# Fitting a nanobody to the mixed surface of TusB

How does a binder grip a surface where acids and bases sit beside greasy side chains and exposed backbone? Charges need suitable partners, nonpolar groups need a close fit, and any polar group taken out of water needs compensation. This is the problem posed by TusB, a sulfurtransferase complex subunit from Gammaproteobacteria.

The target sequence: MPALHLLANPEAARTCLLAASDGDAVLLIGDGVFARRIAGRSGIRFGVLKDDAASRGLEPMAGLEVLTYDGFVEWVANFAKTVTWR

The starting nanobody: QVKLEESGGGLVQAGGSLRLSCAASERTVKIYSMAWFRQAPGAEREFVAVIEWKEGYTYYADSVKGRFTISRDNAKVTVYLQMNNLKREDTAVYFCAVSTRAGFSLSPESYAYWGQGTQVTVSS

All structures and outcomes here are computed, and none has been checked by experiment. Numbering runs sequentially along each chain, without an antibody scheme. Every substitution is in the nanobody, and each variant is built on and compared with the incumbent, the best design so far.

## The target's proline loop and nearby charges

What does Y59R do in CDR2, where the tyrosine hydrogen-bonds to the target's E59 and rests on its P60? Predicted binding is reduced. The complex cannot be modelled reliably, but a plausible reading is that a possible salt bridge does not make up for losing a ring against proline.

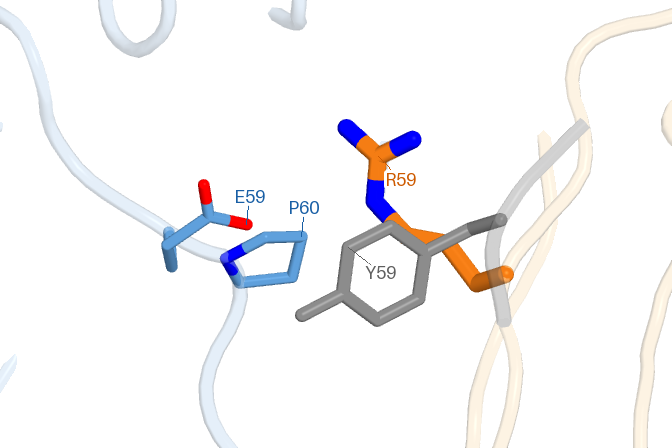
Y59R beside the target's E59 and P60, with the old side chain gray, the new one orange and target residues blue, as in all the close-ups. Here and below, any dashes link polar atoms that lie close in one sampled model; the text follows the consensus of the predictions, so the two can differ.

How about L106F in CDR3, replacing a leucine that lies against the target's P60 and M61? This variant is predicted to bind worse. Its placement is uncertain, so we cannot say how the larger ring sits.

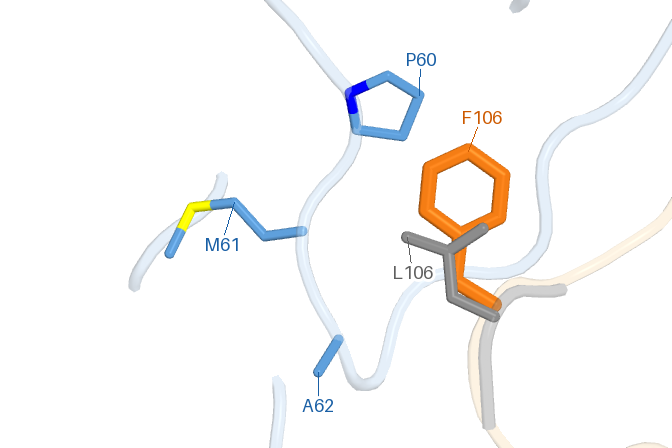
L106F with the target's P60, M61 and A62.

Suppose we combine K54S, R101Q and L106Y? K54 forms a salt bridge with the target's D70, R101 forms one with its E65 while lying near its R45, and L106 covers its P60 and M61. Predicted affinity falls sharply. No dependable structure emerges; removing both bridging charges may be costly, though the tyrosine could share the blame.

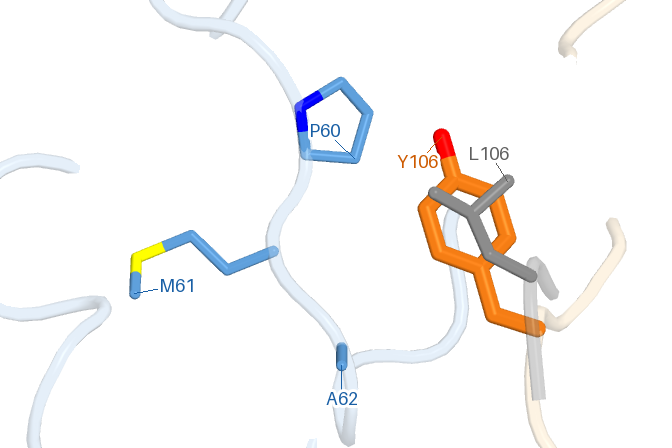
L106Y with the target's P60, M61 and A62.

What of Y32K with Y59F? Y32, in CDR1, leans on and hydrogen-bonds to the target's E74, while Y59 meets its E59 and P60. Predicted binding is improved, and both substitutions enter the incumbent. K32 makes a salt bridge with E74, and F59 lies against both of the tyrosine's partners without a hydroxyl. Charge pairing and retained ring packing are sensible explanations, but neither is tested alone.

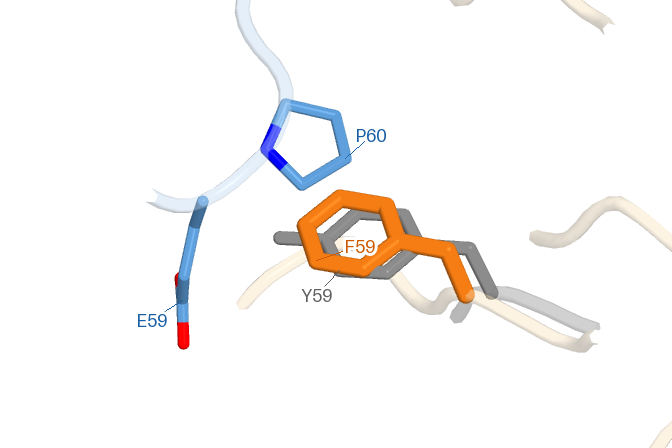
Y59F with the target's E59 and P60.

## The target's strand and flanking helices

Where do Y57S, G103T and S110N lead? Y57 lies on the target's K50, G103 grazes its V66, L67 and T68, and S110 brushes its E65. The set is predicted to destabilize the complex greatly. With no trustworthy model, we can only suspect the lost ring or crowding where glycine was.

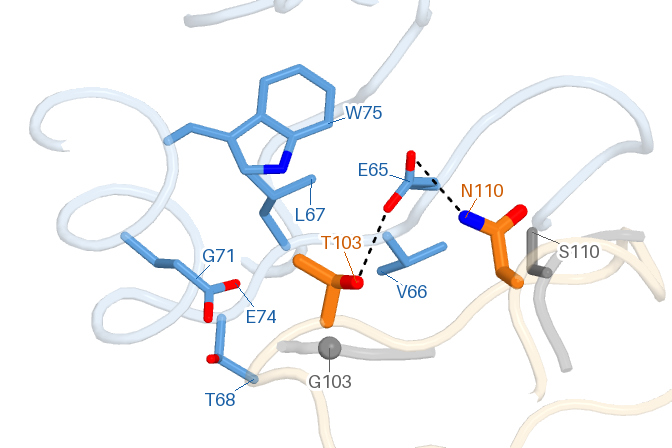
G103T and S110N with the target's E65 to T68, G71, E74 and W75.

What if K32Y and F59Y restore the tyrosines, alongside E55D? At present K32 pairs with the target's E74, F59 touches its E59 and P60, and E55 rests on its T68. Predicted affinity falls. The tyrosines recover their hydrogen bonds, and both D55 and the binder's E52 form salt bridges with the target's K50, although E52 leaves T68. New salt bridges apparently need not repay what is surrendered elsewhere.

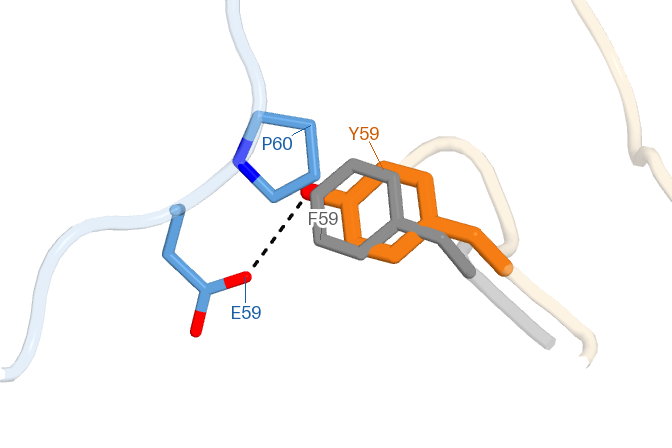
F59Y with the target's E59 and P60.

Now take Y57W, R101H and L106V, where the old residues meet the target's K50, its E65 and R45, and its P60 and M61, respectively: what follows? The combination is predicted to be harmful. The binding geometry is unresolved, and no single substitution can be blamed.

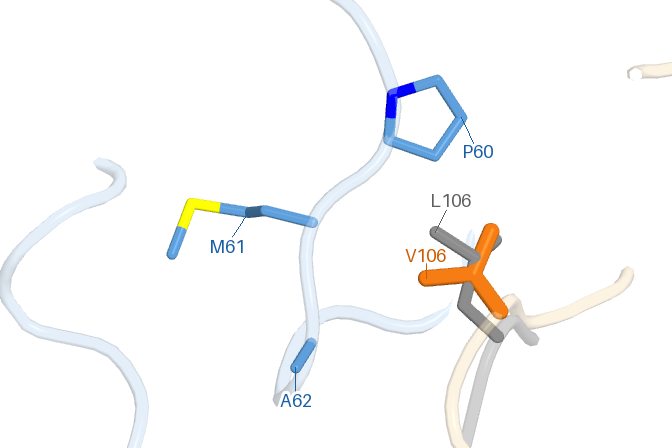
L106V with the target's P60, M61 and A62.

How do K32N, F59H and S105T fare? K32 bridges to the target's E74, F59 covers its E59 and P60, and S105 only skims its L64. Predicted binding is reduced. N32 finds no lasting partner, H59 keeps only P60, and T105 remains marginal. The missing salt bridge and diminished packing probably both matter.

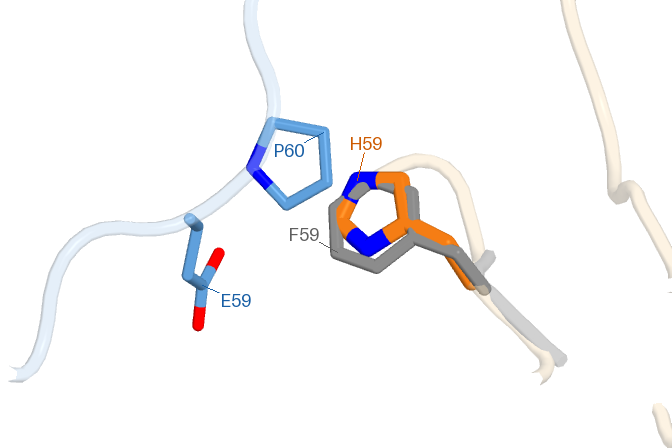
F59H with the target's E59 and P60.

And K32P, E52D and Y57F, at positions touching the target's E74, T68 and K50, respectively? This variant is predicted to bind worse, and it yields no convincing arrangement of the two chains. Proline removes the charge facing E74 and may also strain CDR1, but the other changes cloud the interpretation.

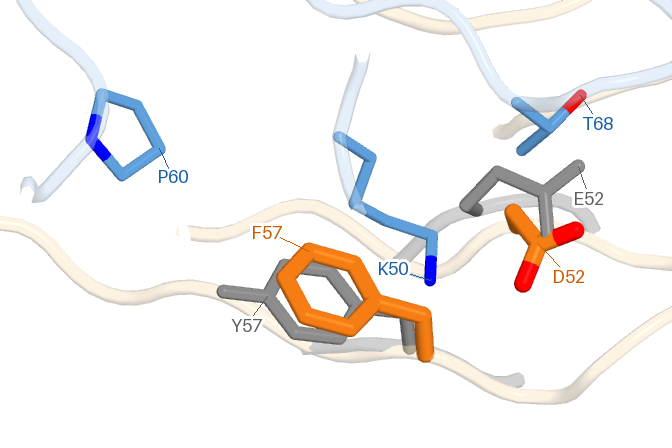
Y57F and E52D with the target's K50, P60 and T68.

What happens with Y57R, A102D and L106Y? Y57 lies along the target's K50, A102 sits on its G71, and L106 meets its P60 and M61. Predicted affinity drops steeply. Lacking a reliable structure, we can only infer trouble from an arginine near K50 and an aspartate near the target's acidic E74.

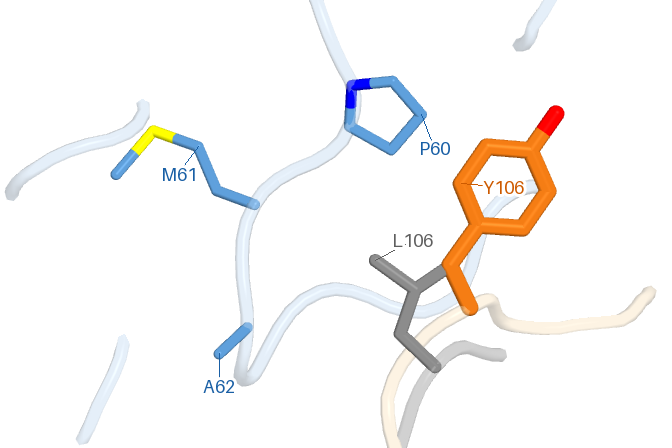
L106Y with the target's P60, M61 and A62.

## Around the target's T68 and M61

Consider E52L, F59Y and L106F: what comes of changing the contacts with the target's T68, its E59 and P60, and its P60 and M61, respectively? They are predicted to destabilize the complex. L52 scarcely reaches T68, Y59 regains its hydrogen bond, and F106 extends to the target's A62, while the binder's K54 loses packing against the target's D70. A ring can thus fit at 106, but perhaps the CDR2 losses outweigh its reach.

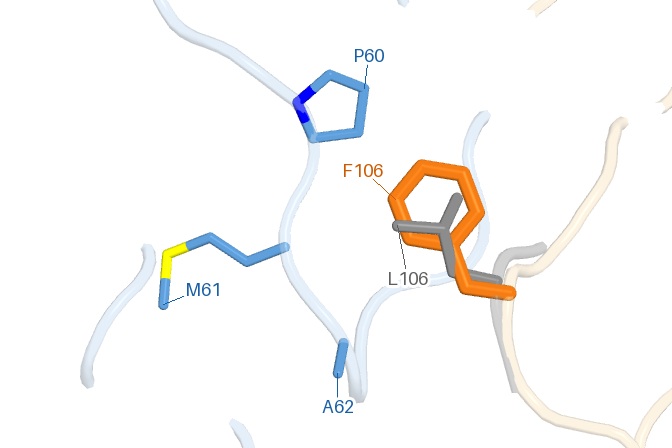
L106F with the target's P60, M61 and A62.

What does E52D do alone, shortening the acid that rests on the target's T68? It is predicted to be harmful. The model is too uncertain to show why one methylene matters in this setting.

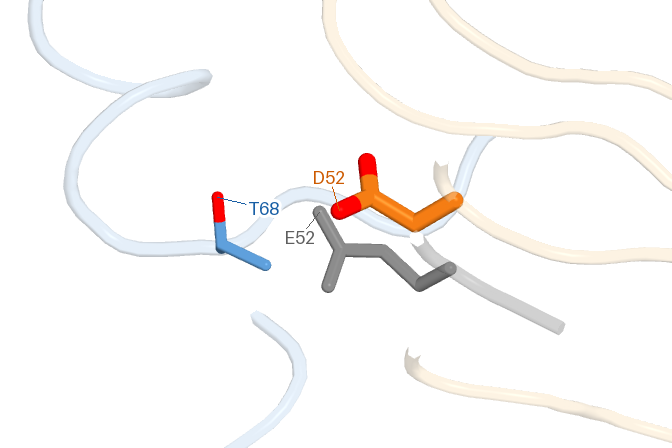
E52D with the target's T68.

What about S107D, where serine hydrogen-bonds to the backbone of the target's G63? Predicted affinity rises sharply, and this variant becomes the incumbent. D107 keeps a hydrogen bond to that backbone and adds packing against the target's A62. The substitution stands alone, so the credit is its own; a carboxylate is likely a stronger acceptor for a backbone NH than a hydroxyl is.

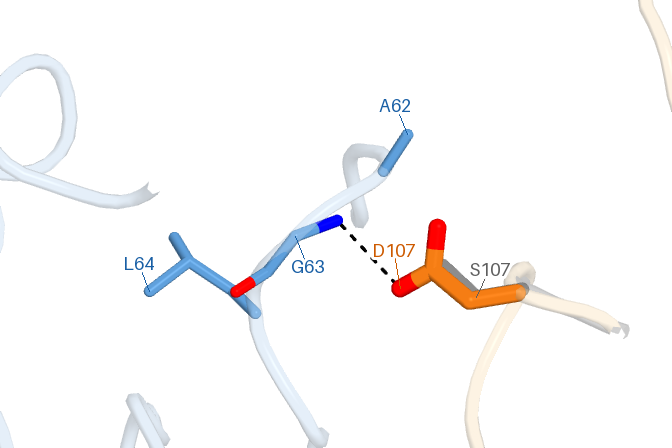
S107D with the target's A62, G63 and L64.

How do E52D, F104L and L106V behave together? E52 touches the target's T68, F104 lies on its P60 and V66 with a backbone hydrogen bond to V66, and L106 covers its P60 and M61. The trio is predicted to be helpful, and all three are carried forward.

D52 stays on T68, L104 keeps the packing and backbone bond with V66, and V106 shifts to M61 and the target's A62. The binder's F59 trades the target's E59 for V66, and its E55 gains a hydrogen bond to the backbone of the target's D70, despite their like charges. Smaller side chains may let the loops settle together. Since E52D alone lowered predicted binding earlier, either its effect depends on context or the others outweigh it.

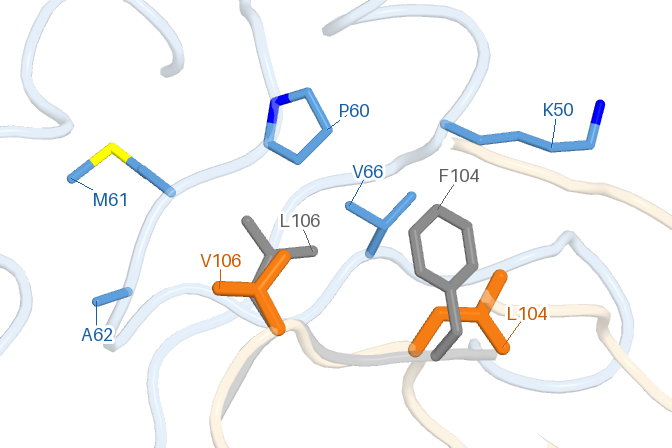
F104L and L106V with the target's K50, P60, M61, A62 and V66.

## The centre of the interface and its rims

What does G103R do, where glycine lightly touches the target's E65, V66 and L67? Predicted binding is greatly reduced, and no credible complex is obtained. Glycine's sparse contacts may reflect a spot with little room for a side chain, or a backbone shape that other residues resist.

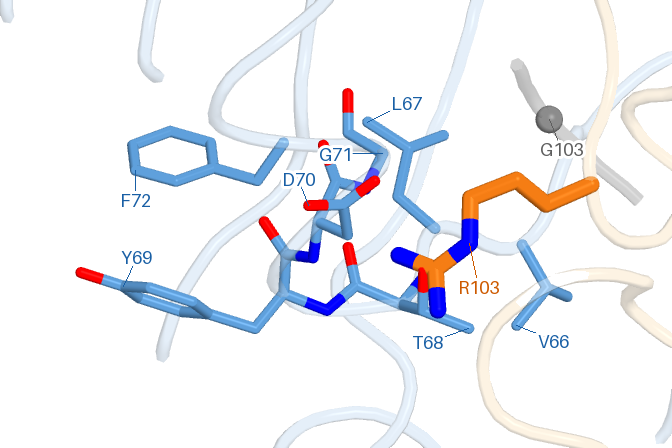
G103R, laid onto the earlier design's pose, with the target's V66 to F72.

Try K32R, F59P and R101I, where K32 pairs with the target's E74, F59 covers its P60 and V66, and R101 lies against its R45: which way does it go? Predicted affinity falls. R32 preserves the salt bridge, but P59 and I101 hardly touch the target. Although V106 gains the target's P60, the binder's A102 loses backbone hydrogen bonds to the target's E74 and W75. Relieving the like-charge contact with R45 seems not to cover these losses.

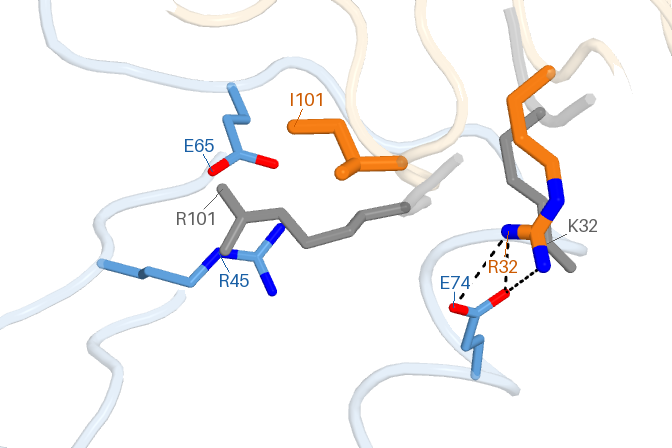
R101I and K32R with the target's R45, E65 and E74.

What of F59N, A102P and D107S? F59 lies on the target's P60 and V66, and D107 holds its A62 and G63. A102 nestles against the target's G71 and E74, its backbone hydrogen-bonding to the target's R45, E74 and W75. The variant is predicted to bind far worse. Its structure is doubtful, but each change is suspect: the ring goes, proline lacks a backbone NH, and the aspartate is undone.

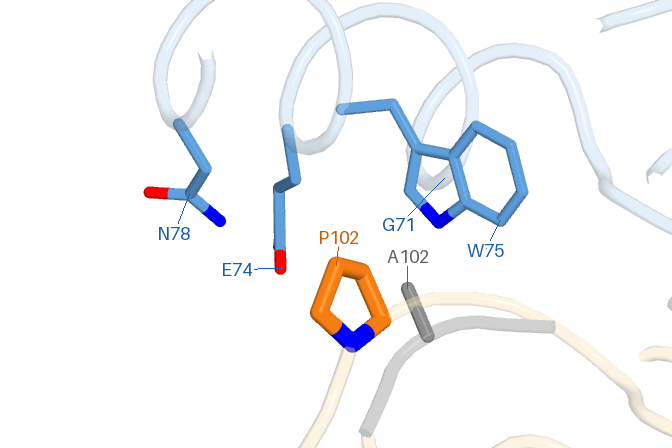
A102P with the target's G71, E74, W75 and N78.

What follows from Y57G, which strips away the ring lying on the target's K50? Predicted binding is reduced by a wide margin. G57 makes no sustained contact, and the binder's D52 loses the target's T68, while its K54 packing and E55 hydrogen bond at the target's D70 also disappear. The tyrosine probably supports CDR2 as well as covering the lysine.

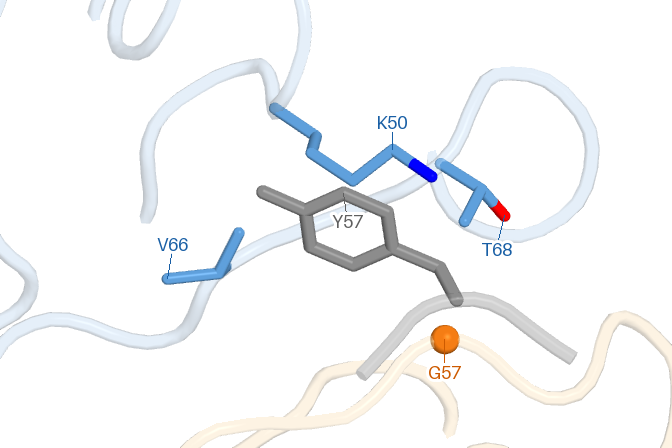
Y57G with the target's K50, V66 and T68.

## What TusB asks of a binder

The best design carries Y32K, E52D, Y59F, F104L, L106V and S107D. It is predicted to bind far better than the starting nanobody, and its interface is modelled with confidence.

Its sequence: QVKLEESGGGLVQAGGSLRLSCAASERTVKIKSMAWFRQAPGAEREFVAVIDWKEGYTFYADSVKGRFTISRDNAKVTVYLQMNNLKREDTAVYFCAVSTRAGLSVDPESYAYWGQGTQVTVSS

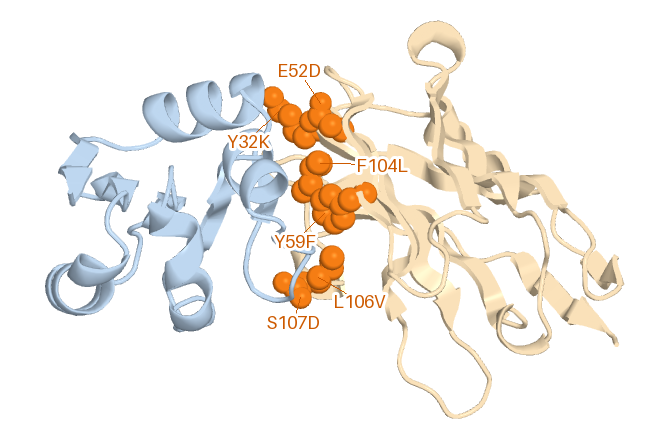
The whole final complex, with the target pale blue, the binder pale orange and side chains that differ from the start as orange spheres.

The predictions favor a CDR3 that engages the target's backbone: aspartate at 107 for G63, the clearest single gain, and the main chain of 104 for V66. They favor keeping glycine at 103 and alanine at 102, close to the target's G71 and E74. Compact nonpolar residues at 104 and 106 suit the target's V66, M61 and A62, though that evidence comes from a combination.

Around this core, they favor rings at 57 for the target's K50 and at 59 for its P60 and V66, lysines at 32 and 54 for its E74 and D70, and acids at 52 and 55 by its T68. R101 is retained despite the target's nearby R45, although it is never changed alone.

The predictions discourage a large side chain at 103, removing the ring at 57 or 59, and, less firmly, an aromatic residue at 106 or proline in these loops.